# Tuning an antibody Fv against a ubiquitin-like domain

The target was a ubiquitin-like domain superfamily sequence from Hexamita inflata.

Target: MTQNTRPTNQRAYDPTFSGNIIKIKINTIDLDTKDGFTAYKLRQMIVFTFHLICKPNSFDVYFEDQLLSDTLLTLADYGISNGSSLTLKYKK

Starting Fv, numbered sequentially along each chain: VH: QVQLQESGPGLVAPSQSLSITCTVSGFSLRISTVNWVRQPPGKGLEWLGMIKHNGSASYNSALKSRLSISKDNSKSQVFLKMNSLHTDDTARYYCARLNEADPSYWGQGTTVTVSS VL: DIVLTQSPASLSASVGETVTITCRASGNIGGWLAWYQQKQGKSPQLLVYYATYLVDGVPSRFSGSGSGTQYSLKINSLQPDDFGSYYCQHIDRRPFTFGGGTKLEIK

Predicted structure:
Amino acid sequence: MTQNTRPTNQRAYDPTFSGNIIKIKINTIDLDTKDGFTAYKLRQMIVFTFHLICKPNSFDVYFEDQLLSDTLLTLADYGISNGSSLTLKYKK
Amino acid sequence: QVQLQESGPGLVAPSQSLSITCTVSGFSLRISTVNWVRQPPGKGLEWLGMIKHNGSASYNSALKSRLSISKDNSKSQVFLKMNSLHTDDTARYYCARLNEADPSYWGQGTTVTVSS
Amino acid sequence: DIVLTQSPASLSASVGETVTITCRASGNIGGWLAWYQQKQGKSPQLLVYYATYLVDGVPSRFSGSGSGTQYSLKINSLQPDDFGSYYCQHIDRRPFTFGGGTKLEIK
């Protein structure tokens, strides 16, 4: 029996969070998110959405060669918007 | 290698202002946040606010009217100012990098006593 | 603002016991909760992030759980090094508030 638990990101539609719902790409795969979410939330969304069996700190996320190194900054703080392409690279 | 160190006045009279400097190394303020947290003697942690890479700050809503956080990127320094001090503001004040997926980095804290 | 209520406020336990500390949020924080340990005279240190993940190097006798508004930190087989204060914090939305803390003392 395959256990496939993909959490719904209901937080993107929560009106108490600021920012716009945006569609971005992680290594060419689409992800709906919100530009008011922090980079930390993005890491967890990636783990859940892609069914990764790793901790959210097991990979680096880049936008236009900039490492999203501070997890408390928002996607908008990094200049990420609708249509942005991000790169995910596993740490060793 | 990431380090934060607070420097403050020690003893301050009520109604005066508090100024604390956080000096950082091992990371750049141009791309990072820094948080301020205080702890009154024998009590819990209280988040005071944070400053973002671009210099904008957010504050604890109960203290917002008395707080100001600023920085100087070239000196690797972050500044906390609190006006109109009360004896209840006696606490150990920390600056910290709270990068929630990685180990947290805190200064050792600086004690500020508000007393006449 | 989200208020985090920890319980108990203090707890006495013996080495080898198992304890559970709870943190209740005044609104849904979606698992965006951290646990910090603070030993007497030291700065706080992150133990758990996103409710359940241990920071590298934290002993496996620590475990975090919970979702929505209810969260717990469990410490199995207490060691002398585990005594101190524990704080939850959320980073769901600003302000990033802490809970009131739980002092864990040796019985």

All structures and binding effects here are model predictions, and experiments might show otherwise.

## 1. VH N35Q + L98F + A101W + D102Q

VH A101 packed against target N57 and hydrogen-bonded to it through the backbone, while the other three residues only grazed the target. Relative to the starting design, the first parent, this mutant was likely very detrimental to binding. It had no reliable pose, perhaps because the added bulk did not fit.

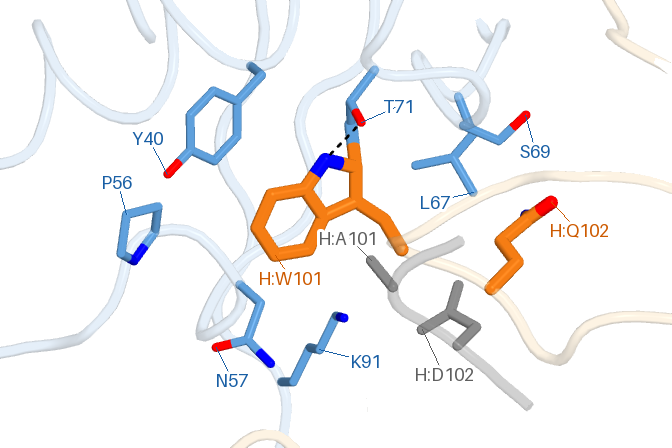
VH A101W + D102Q near target Y40, N57 and K91, with old side chains gray, new ones orange and target residues blue. Here and below, any dashes link polar atoms that lie close in one sampled model; some don't hold up in repeat predictions, and the text doesn't count them.

## 2. VH L98M + A101P, VL I91L

VH L98 brushed target L72, VH A101 held target N57, and VL I91 packed on target Y40. This mutant was predicted to bind more tightly and became the parent. VH P101 packed against both Y40 and N57, and VH E100 gained a hydrogen bond to Y40, although several polar contacts elsewhere disappeared. Proline may have stiffened CDR-H3 while offering Y40 a compact nonpolar surface.

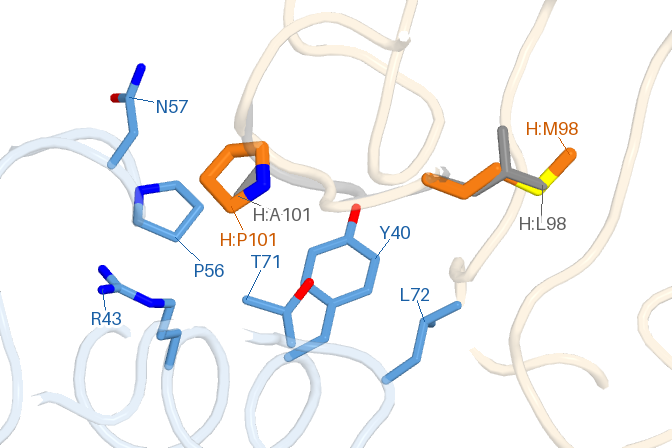
VH A101P + L98M near target Y40, N57 and L72.

## 3. VH N35V + P101W, VL Y50V

VH N35 skimmed target L72, and VH P101 sat against target Y40 and N57. VL Y50 made a backbone hydrogen bond to Y40 and covered Q44 and F48 on the target's helix. The replacements presumably made the binder inferior to the parent. VH W101 reached target R43, but VH R97 and N99 lost their bonds to target D70 and T71, suggesting that the large ring disturbed CDR-H3.

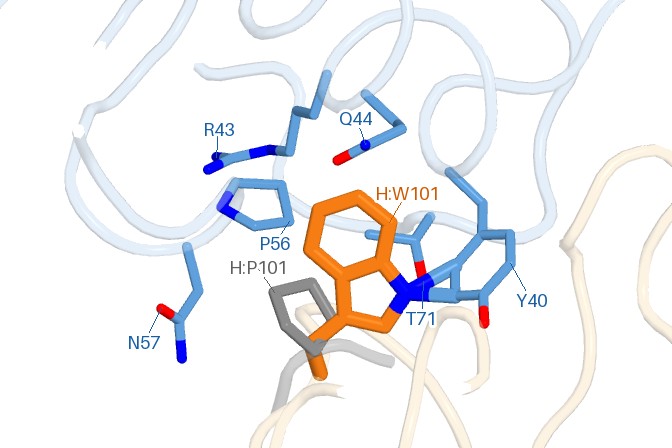
VH P101W near target Y40, R43 and N57.

## 4. VH I31T + E100T, VL D92E

VH I31 was peripheral, VH E100 hydrogen-bonded to target Y40, and VL D92 formed salt bridges with target R11 and K41. The combination was likely detrimental to binding. VH T100 lacked the bond to Y40, and VL E92 found no steady partner. Keeping the charge apparently did not suffice in this pose.

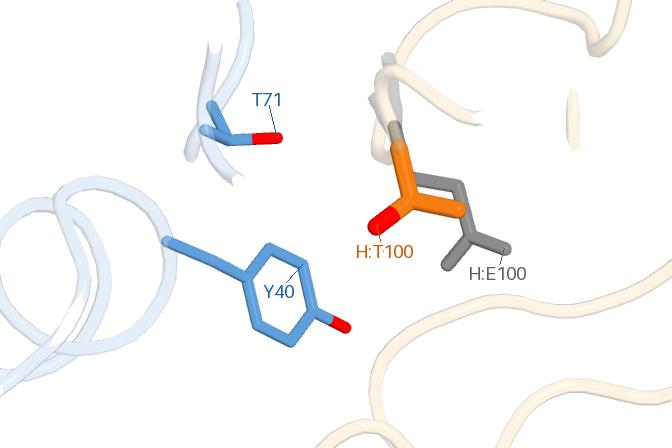
VH E100T near target Y40 and T71.

## 5. VH N99R, VL Y49F + L54K + D92E

VH N99 hydrogen-bonded to target S69 and T71, VL D92 paired with target R11 and K41, and VL Y49 and L54 made only glancing contact. Predicted binding was far weaker than the parent's. The pose shifted, VH R99 lost T71, and VL E92 again went unpaired. Arginine may have been too long to nestle against this target loop.

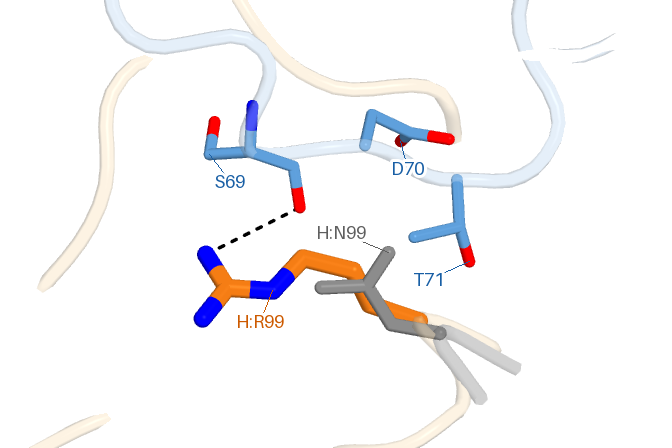
VH N99R near target S69, D70 and T71.

## 6. VH T33M + N99Y + E100A, VL D56E

VH T33 hydrogen-bonded to target D70, VH N99 and E100 to target T71, and VL D56 had no stable contact. This mutant was presumably far inferior to the parent as a binder. No dependable pose emerged, plausibly because short polar groups facing the target loop had given way to bulky ones.

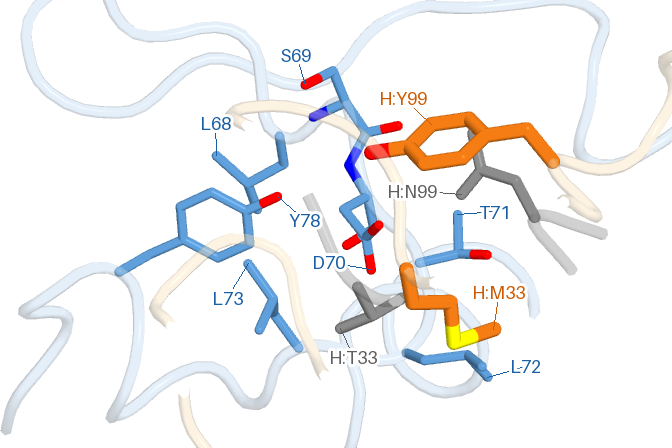
VH N99Y + T33M near target D70, T71 and L73, with the mutant overlaid on the parent's pose.

## 7. VH R97K, VL Y49F + Y50F + L91Y

VH R97 formed a salt bridge with target D70, VL Y50 lay on the target's helix, and VL Y49 and L91 lightly touched target Y40. These replacements were likely very detrimental to binding. The complex could not be modelled with confidence, so crowding by VL Y91 remained only one possible cause.

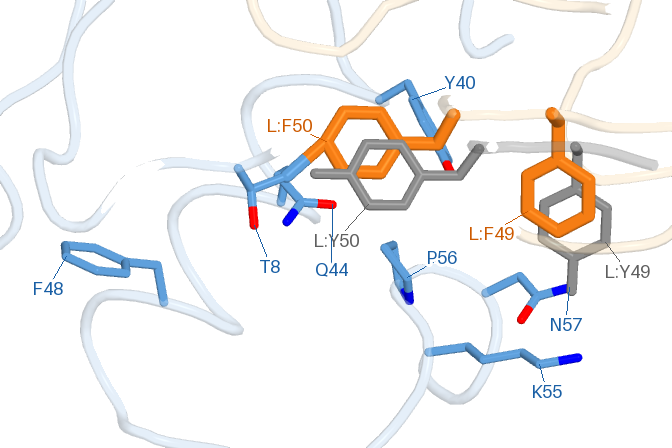
VL Y50F + Y49F near target Y40, Q44 and N57.

## 8. VH T33M, VL G30L + Y50D

VH T33 gripped target D70, VL G30 grazed target R11, and VL Y50 covered target Q44 and F48. The mutant was expected to bind far less tightly than the parent and gave no trustworthy pose. Methionine cannot supply threonine's hydroxyl, and aspartate probably suited the F48 ring poorly.

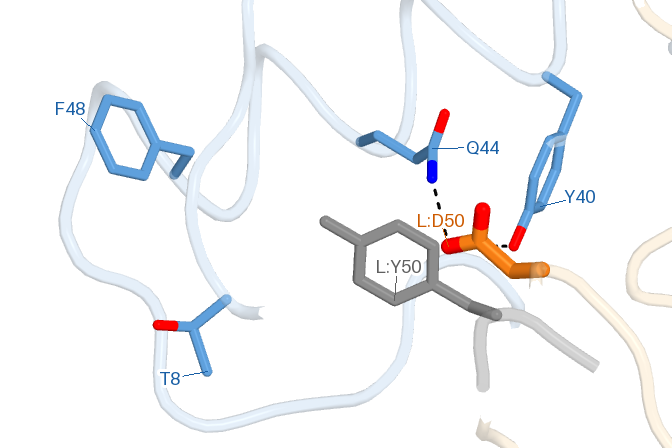
VL Y50D near target Y40, Q44 and F48.

## 9. VH N99S, VL G31H + W32T + D92E

VH N99 bonded to target S69 and T71, and VL G31 had no steady partner. VL W32 covered target Y40, K41 and Q44, while VL D92 bridged to target R11 and K41. This mutant was presumably a better binder and became the parent.

In a shifted pose, VH S99 hydrogen-bonded to target D70 and T71, and VL H31 took over the packing on Q44. VL E92, unpaired in mutants 4 and 5, now formed a salt bridge with K41 and backbone hydrogen bonds with target T38. Shrinking VL W32 may have allowed this fit, though no replacement was isolated.

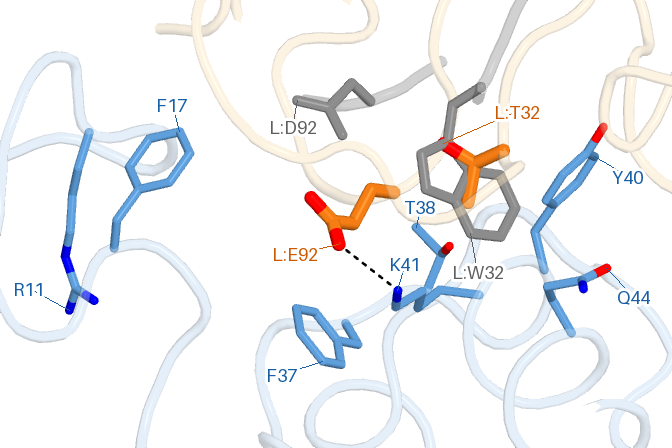
VL D92E + W32T near target T38, Y40 and K41.

## 10. VH I31W, VL L33N + L91W

VH I31 and VL L33 only skimmed the target, whereas VL L91 packed on target Y40 and L72 and made a backbone bond to target T38. The set was likely very detrimental to binding. VL W91 lost that bond, and VH M50, M98 and P101 lost packing on L72 or Y40. The space was probably too tight for an aromatic ring.

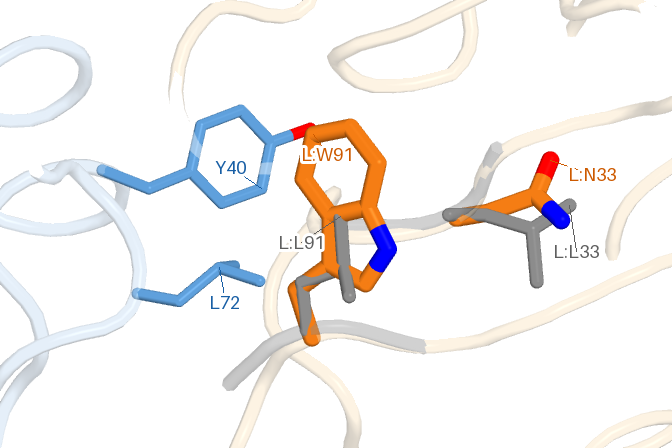
VL L91W + L33N near target Y40 and L72, with the parent overlaid on the mutant's pose.

## 11. VL L33F + L54N + R93Y + F96Y

VL R93 hydrogen-bonded to target S18, VL F96 packed on target T38 and L72, and VL L33 and L54 were marginal. The mutant was predicted to bind less tightly than the parent. The pose moved, VL Y93 lost S18, and VL Y96 lost T38. Reduced VH packing on L72 may also have outweighed the polar contacts gained elsewhere.

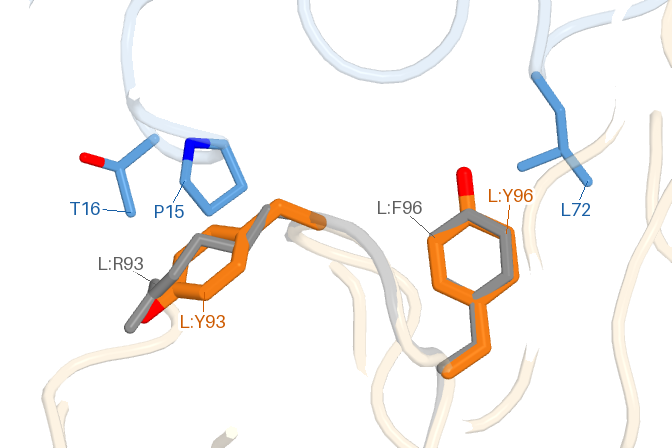
VL R93Y + F96Y near target T16 and L72, with the parent overlaid on the mutant's pose.

## 12. VH S58N + P103I, VL L54G

VH S58 and P103 had no steady target contact, and VL L54 just reached target K55. The replacements presumably made the binder superior, and this mutant became the parent. None of the new residues held a contact, but VH P101 gained packing on target N57 and T71, and VH D102 replaced VL Y49 in hydrogen-bonding to N57. The benefit seemed indirect, perhaps from a relaxed CDR-H3.

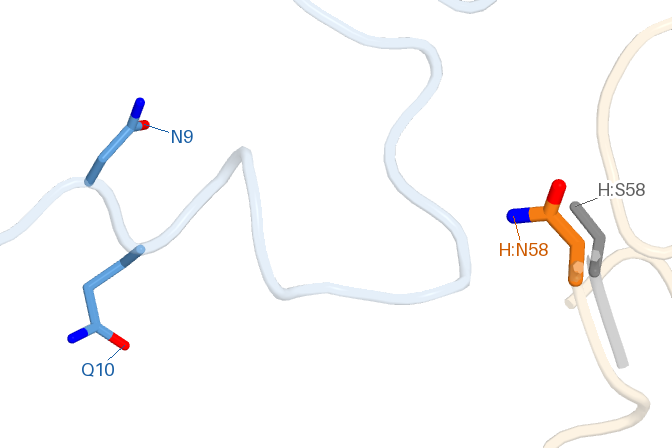
VH S58N with target N9 and Q10.

## 13. VH E100Q, VL Y50F + Y53R

VH E100 brushed target T71, VL Y50 packed and hydrogen-bonded at target Y40, and VL Y53 lay on target K55 and P56. The combination was likely detrimental to binding. VH Q100 gained a bond to target S69, but VL F50 lost the hydroxyl's bond to the Y40 backbone. VL R53 also placed a possibly unfavorable positive charge beside K55.

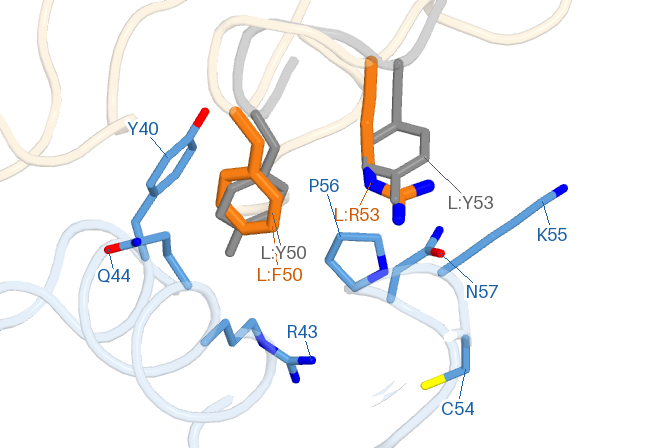
VL Y50F + Y53R near target Y40, K55 and P56.

## 14. VH N35S, VL G30R + L33V

VH N35, VL G30 and VL L33 lightly touched target L72, K41 and Y40, respectively. Modelled binding fell far below the parent's. VL R30 sat close to K41, so repulsion was a plausible cause, though the other replacements might have disturbed the Fv's own packing.

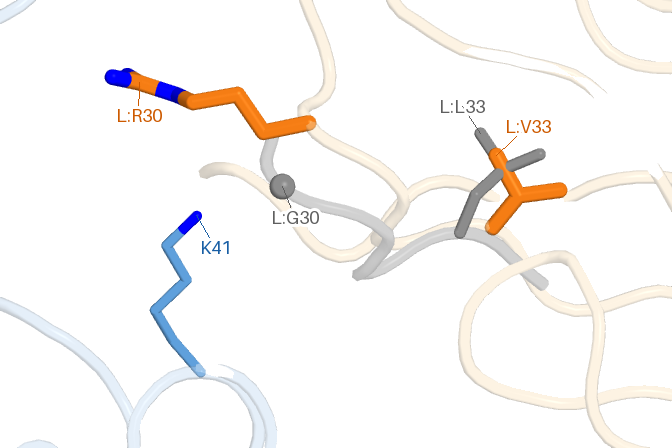
VL G30R + L33V near target K41.

## 15. VH I31T + H53N, VL I29V

VH H53 packed on target L73, while VH I31 and VL I29 grazed target D70 and K41. This mutant was presumably on par with the parent, which was retained. VH N53 touched L73 only lightly, and VL V29 lost contact, suggesting that these edge positions contributed little.

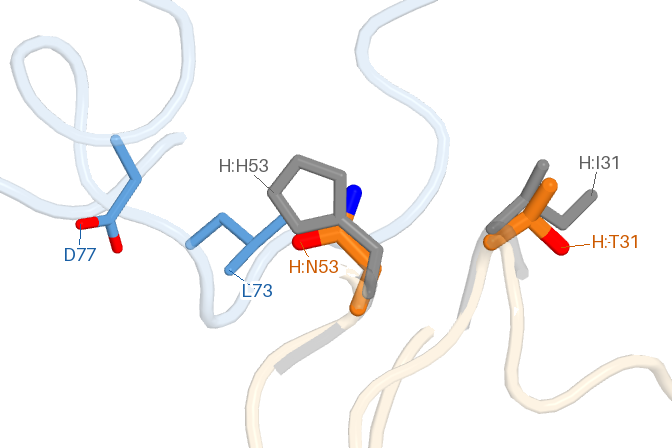
VH H53N + I31T near target L73 and D77.

## 16. VH H53Y + D102G, VL Y50W

VH H53 rested on target L73, VH D102 hydrogen-bonded to target N57, and VL Y50 engaged target Y40, Q44 and P56. The set was likely very detrimental to binding. VL W50 kept those contacts, but VH G102 lost N57. VH T33 and K52 also lost packing around target D70, L73 and D77, possibly displaced by the larger VH Y53.

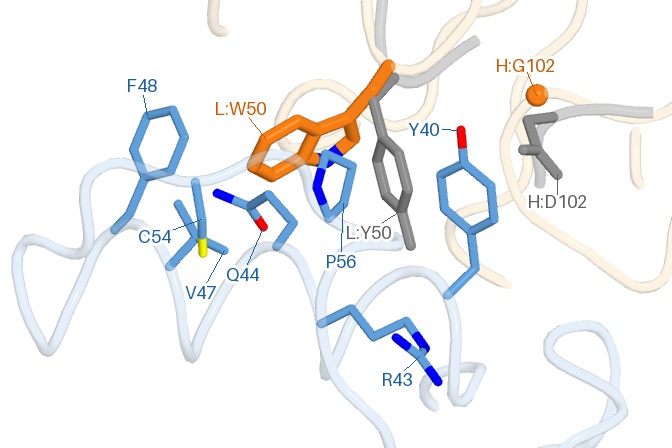
VL Y50W + VH D102G near target Y40, Q44 and P56.

## What the predictions favor

Mutant 12 was the best design, predicted to bind far better than the start. It carried VH S58N + L98M + N99S + A101P + P103I and VL G31H + W32T + L54G + I91L + D92E.

Final Fv: VH: QVQLQESGPGLVAPSQSLSITCTVSGFSLRISTVNWVRQPPGKGLEWLGMIKHNGSANYNSALKSRLSISKDNSKSQVFLKMNSLHTDDTARYYCARMSEPDISYWGQGTTVTVSS VL: DIVLTQSPASLSASVGETVTITCRASGNIGHTLAWYQQKQGKSPQLLVYYATYGVDGVPSRFSGSGSGTQYSLKINSLQPDDFGSYYCQHLERRPFTFGGGTKLEIK

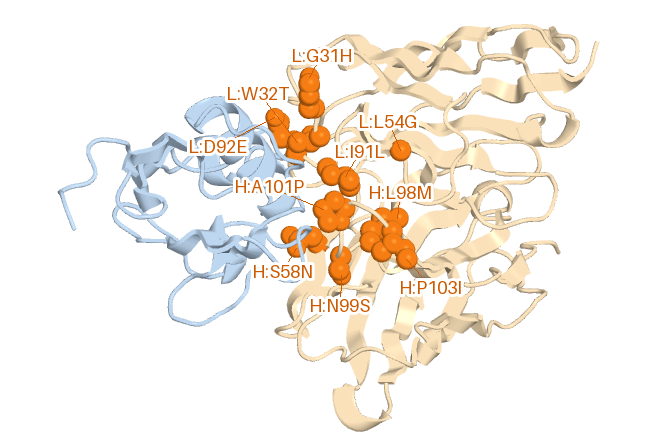
The final complex, with the target pale blue, the binder pale orange and side chains differing from the start as orange spheres.

On the target's D70–L73 loop, the predictions favored small hydrogen-bonding residues at VH T33 and S99, with nonpolar VH M98, VL L91 and VL F96 around L72. Target Y40 suited compact VH P101 and VL T32 alongside the ring and hydroxyl of VL Y50. Target K41 paired with acidic VL E92, target D77 with basic VH K52 and VL R94, and target N57 with polar VH D102.

The predictions disfavored mutants with bulk at VH 33, 99 or 101, aromatics at VL 91, replacements of VL Y50 or L33, or positive charge beside target K41 or K55. Because replacements always came in groups, each of these preferences remains an inference.